User: What surface of the target does this minibinder cover?

Expert: A mostly helical, lysine- and arginine-rich face of the regulatory protein RecX from Aquificota. All structures and binding effects here are computed predictions, not measurements.

User: These are the sequences.

Target: MDSNVKKYAYKLLSRRDYFKEELRNKLLRKGFEEEKVDEVIKHLENQGLLNDEKLKERYKEIYINKGKSFAKLKNSLFRKGITEIDLSEEEELKSALNLLKKSFKKEKTFENMVKFLKNRGFRYSVIKKAIEITLKEEE

Starting binder: QRNRRRRRRYRELRAEFFRIFFKINGDDDDDDSIISRFLELFERDEEEDDDDDDDDDDDPEDLELLDDIDESALEAFFIFRILFRWYFRQRL

Each round alters the best design so far. Is D55G, in a binder loop, likely to strengthen binding?

Expert: No, it is probably neutral. Neither version has a reliable placement on RecX, so no contacts can be assigned. The starting design stays.

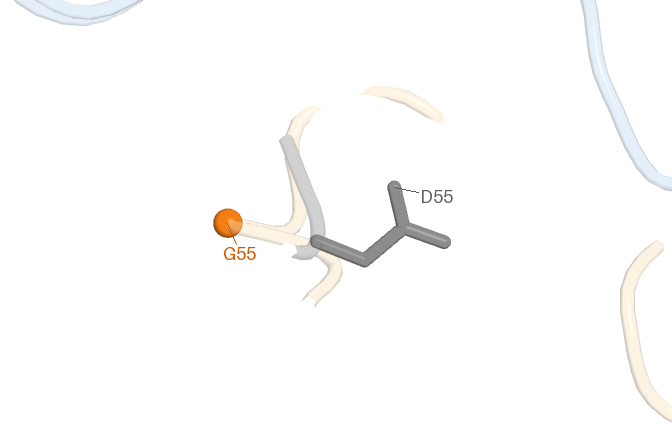
D55G, with no target residue nearby; close-ups show old side chains gray, new ones orange and target residues blue. These views use one predicted model apiece and draw its polar contacts as dashes; the text follows the consensus of the predictions, so the two can differ.

User: If the binder carried D53N+D56E, in the same loop, would binding get stronger?

Expert: No, predicted binding stays about the same. The placement remains uncertain, and the pair is dropped.

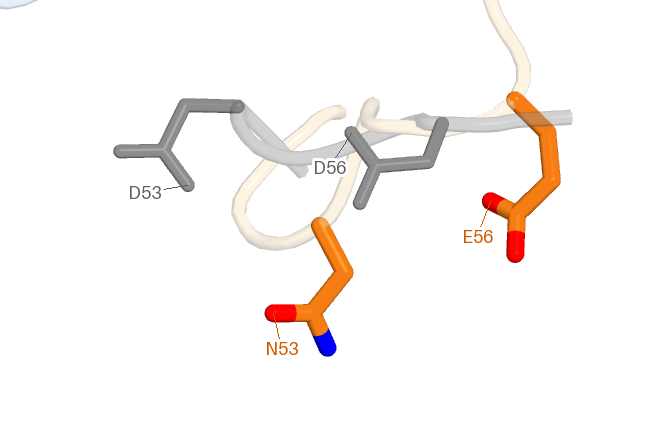
D53N+D56E, with no target residue in range.

User: Statement: D53Q would impair recognition of the target. True?

Expert: Not true; modelled recognition stays steady. Removing this charge still leaves the binder unplaced, and Asp53 remains.

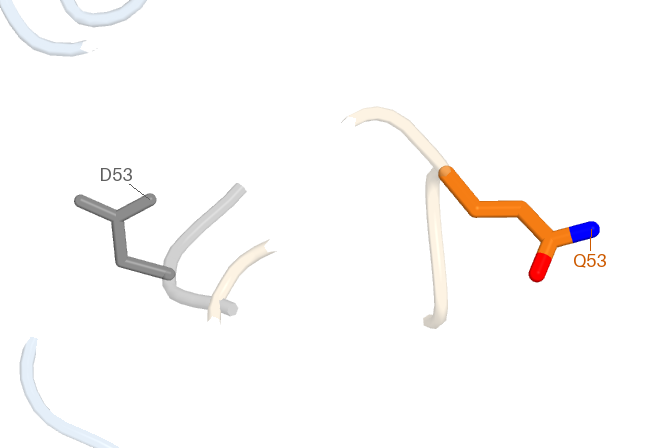
D53Q, with no target residue close by.

User: Does F22L, in the binder's first helix, render it less effective at binding?

Expert: No, more effective, by prediction, and it is carried forward. The binder now has a credible placement. Leu22 makes no lasting target contact, so the benefit may come through the binder's own packing.

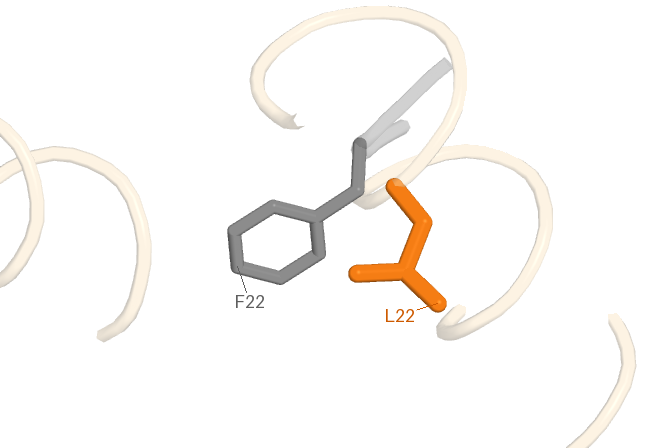
F22L, with no target residue near enough to draw.

User: The binder's loop residue Asp58 grazes target Lys26. D58L: keep or toss, binding-wise?

Expert: Toss; predicted binding worsens, and the placement becomes uncertain again. Leucine may suit this charged neighborhood poorly, though so faint a contact explains little.

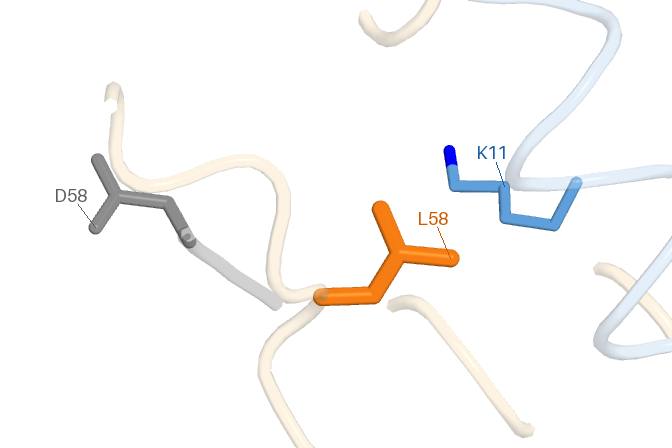
D58L beside target Lys11.

User: In the binder's fourth helix, Ile79 rests on target Tyr10, and Ile82 on Leu13, Ser14 and Leu49. Is I79V+I82V likely to strengthen binding?

Expert: No, probably neutral, so the isoleucines stay. The binder shifts, both valines settle against target Leu49, and salt bridges to target Lys30, Arg58 and Lys66 give way to packing on Leu12 and Arg15. Smaller hydrophobic side chains seem tolerable here.

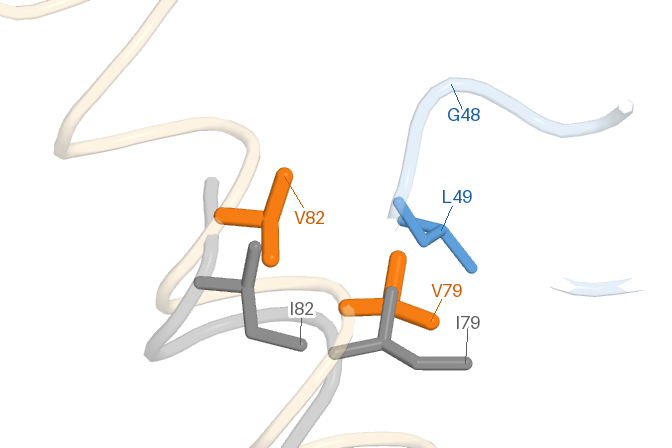
I79V+I82V near target Gly48 and Leu49.

User: Binder Arg81 lies against target Ser14, and Ile79 against Tyr10. With I79Y+R81E, would binding get stronger?

Expert: No, it is expected to weaken, and no dependable placement survives. Tyrosine may be too bulky, or glutamate a poor substitute beside Ser14; the pair cannot distinguish these. Both are discarded.

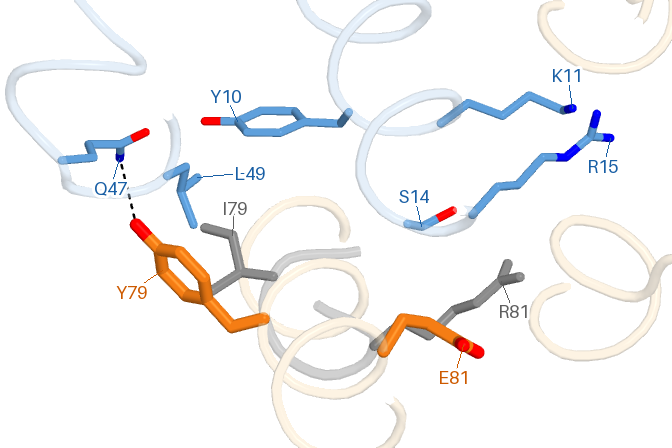
I79Y+R81E with target Tyr10, Ser14, Arg15 and Leu49.

User: Binder Asp59, in the loop, hydrogen-bonds to target Tyr8 and forms a salt bridge with Lys30. Statement: D59N would impair recognition. True?

Expert: Not true; predicted recognition holds steady, and Asp59 stays. Asn59 only brushes target Lys11, but binder Asp53 and Asp58 pick up salt bridges to target Arg79 and Lys11. The acidic loop seems able to compensate.

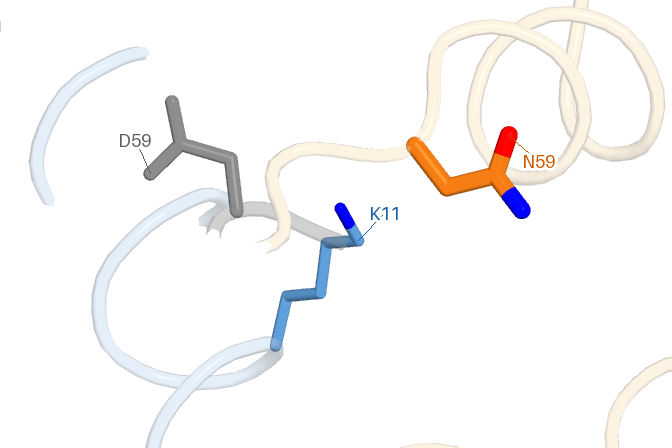
D59N beside target Lys11.

User: The binder's loop residue Glu48 skims target Arg58, while Trp86, in the fourth helix, hydrogen-bonds to Asp17 and leans on Leu49. Does E48N+W86L make it less effective?

Expert: Yes, less effective in the prediction, with no trustworthy placement, so both are rejected. Leucine cannot supply tryptophan's ring hydrogen bond, a plausible cause, but E48N may contribute too.

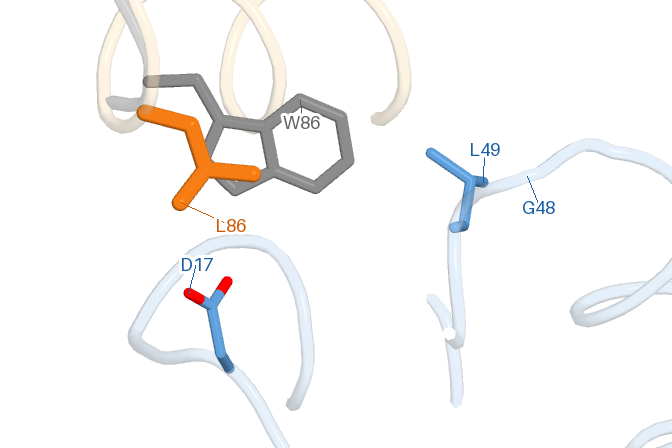
W86L near target Asp17, Gly48 and Leu49.

User: Glu71, in the binder's fourth helix, lightly touches target Ser3 and Lys6. E71R: keep or toss?

Expert: Toss; computed binding worsens and the placement turns doubtful. Arginine probably meets repulsion from the target's nearby lysines.

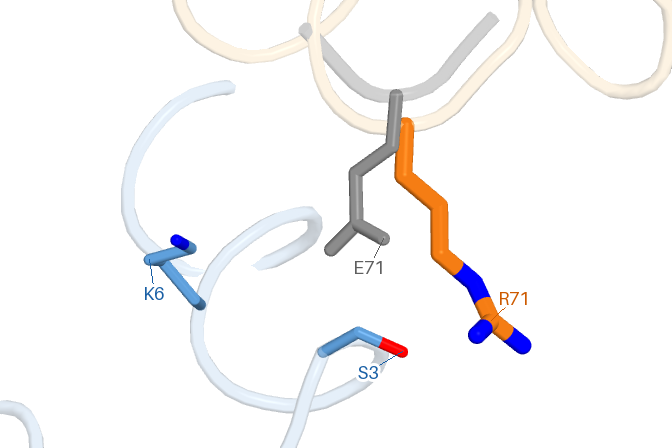
E71R near target Ser3 and Lys6.

User: In the binder's third helix, Asp62 forms a salt bridge with target Lys11, and Leu63 sits against Tyr8 and Lys11. Is D62E+L63D likely to strengthen binding?

Expert: Yes, the predicted gain is large, and both are carried forward. Glu62 pairs with target Arg15, and Asp63 with Lys11 and Arg15. Binder Asp57 also engages target Arg15, Arg16 and Tyr18, although Asp59 loses its bridge to target Lys30. Matching this basic patch with acids probably explains the gain, but neither replacement can be credited alone.

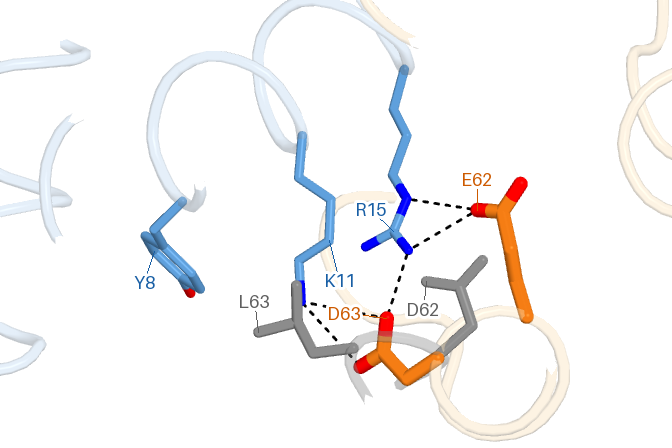
D62E+L63D with target Tyr8, Lys11 and Arg15.

User: Binder Ile79 still meets target Tyr10, and Ile82 meets Leu13 and Ser14. If the binder carried I79E+I82V, would binding get stronger?

Expert: No, predicted binding weakens greatly, the binder has no reliable placement, and the pair is dropped. Val82 is tolerated alongside Val79 in the earlier round, so suspicion falls on Glu79, which puts a charge where hydrophobic packing seems to be needed.

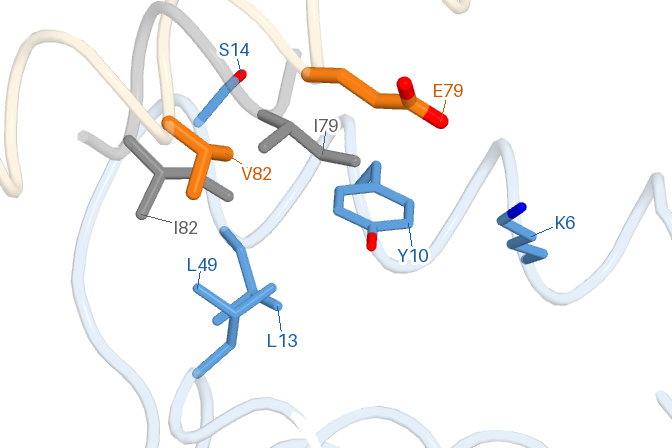
I79E+I82V with target Lys6, Tyr10, Leu13, Ser14 and Leu49.

User: Binder Glu71 now grazes target Ser3 and Lys7. Statement: E71N would impair recognition. True?

Expert: Not true; recognition is expected to stay level, and Glu71 remains. Asn71 hydrogen-bonds to target Lys7. Together with E71R, this suggests the position can do without a negative charge but dislikes a positive one.

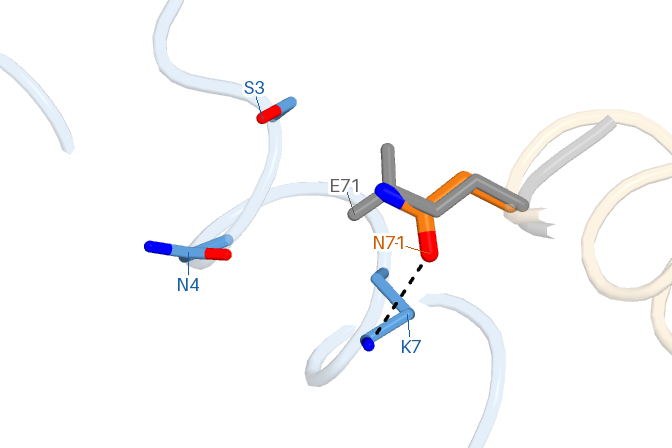
E71N near target Ser3, Asn4 and Lys7.

User: Binder Asp55 has no lasting contact. Arg85, in the fourth helix, hydrogen-bonds to the target backbone at Leu13 and Ser14, lies on Arg16 and forms a salt bridge with Asp17. Does D55N+R85K make the binder less effective?

Expert: Yes, less effective as modelled, so neither is kept. Asn55 stays clear of RecX, Lys85 retains only the Leu13 bond, and binder Trp86 loses its bond to target Asp17. Lysine probably cannot reproduce the network of arginine's branched tip, though D55N is not ruled out.

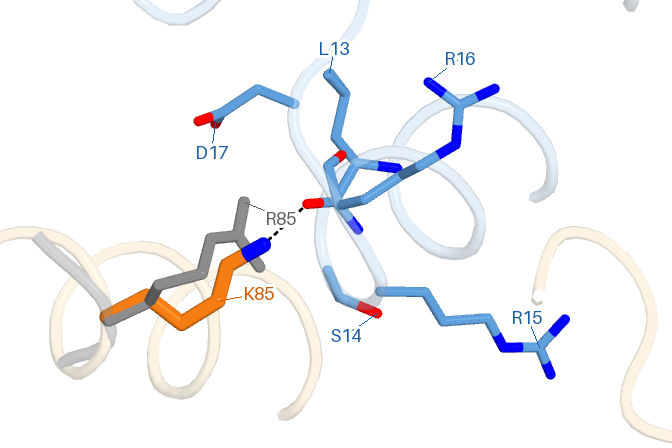
R85K with target Leu13, Ser14, Arg16 and Asp17.

User: In the same helix, Ala76 makes no stable contact, while Phe78 covers target Tyr10, Lys11 and Ser14. A76L+F78Y: keep or toss?

Expert: Toss; predicted binding worsens. Leu76 makes no stable contact either, and Tyr78 keeps the same partners, but binder Asp50 and Leu66 lose their packing on target Ile62 and Lys11, respectively. The added hydroxyl may disturb the fit, though the cause is unclear.

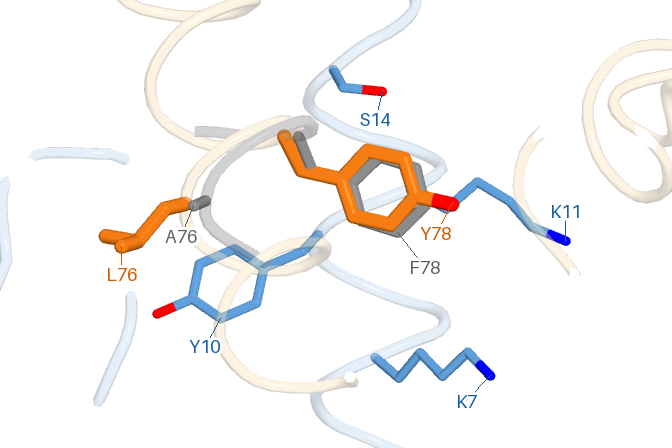
A76L+F78Y with target Lys7, Tyr10, Lys11 and Ser14.

User: Neither the binder's loop residue Asp45 nor Ala76 holds a target contact. Is D45Q+A76L likely to strengthen binding?

Expert: Yes, likely, and both are kept. The contacts do not explain it: neither new residue steadily touches RecX, and the only addition is binder Glu48 nearing the like-charged target Asp17. Since Leu76 appears in both this pair and the previous one, Tyr78 looks the likelier liability there, but no replacement in either pair is isolated.

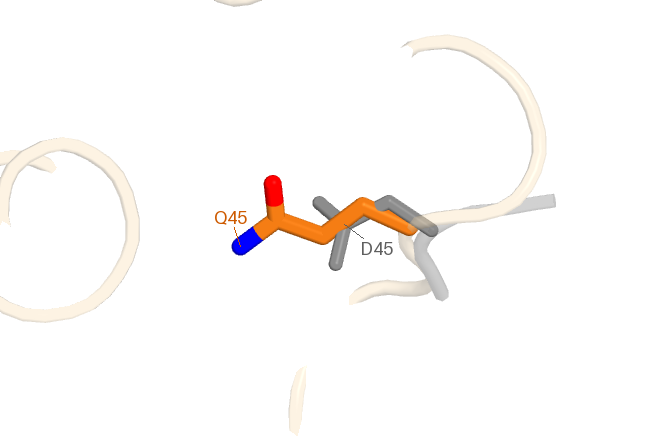
D45Q, with no target residue in range.

User: Which design is best overall, and what does this target want?

Expert: The best carries F22L+D45Q+D62E+L63D+A76L, with a confidently modelled interface and far better predicted binding than the start.

Final binder: QRNRRRRRRYRELRAEFFRIFLKINGDDDDDDSIISRFLELFERQEEEDDDDDDDDDDDPEEDELLDDIDESALELFFIFRILFRWYFRQRL

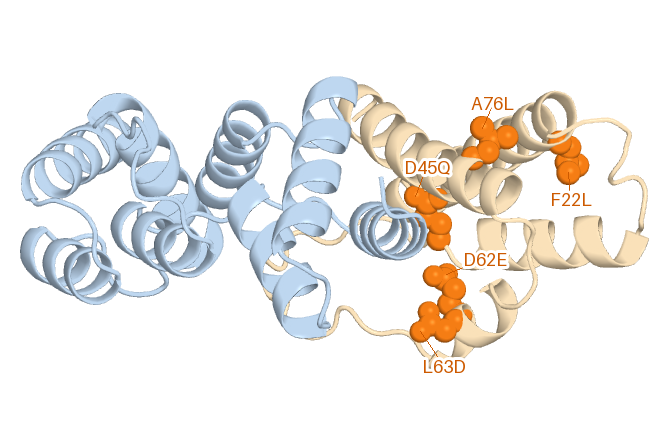
The final complex, with the target pale blue, the binder pale orange and side chains that differ from the start as orange spheres.

The predictions favor acids at binder positions 62 and 63, facing target Lys11 and Arg15, supported by Asp57 against target Arg16, Tyr18 and Lys26. Along the fourth helix they favor hydrophobic side chains, Phe78, Ile79 and Ile82, over target Tyr10, Leu13, Ser14 and Leu49. Binder Arg85 and Trp86 supply hydrogen bonds around target Asp17, and Arg81 one to Ser14. Away from the interface, leucine is preferred to phenylalanine at binder position 22.

They disfavor arginine at binder position 71 and leucine at 58. On the evidence of paired replacements only, they also argue against glutamate or tyrosine at 79, tyrosine at 78, glutamate at 81, lysine at 85 and leucine at 86.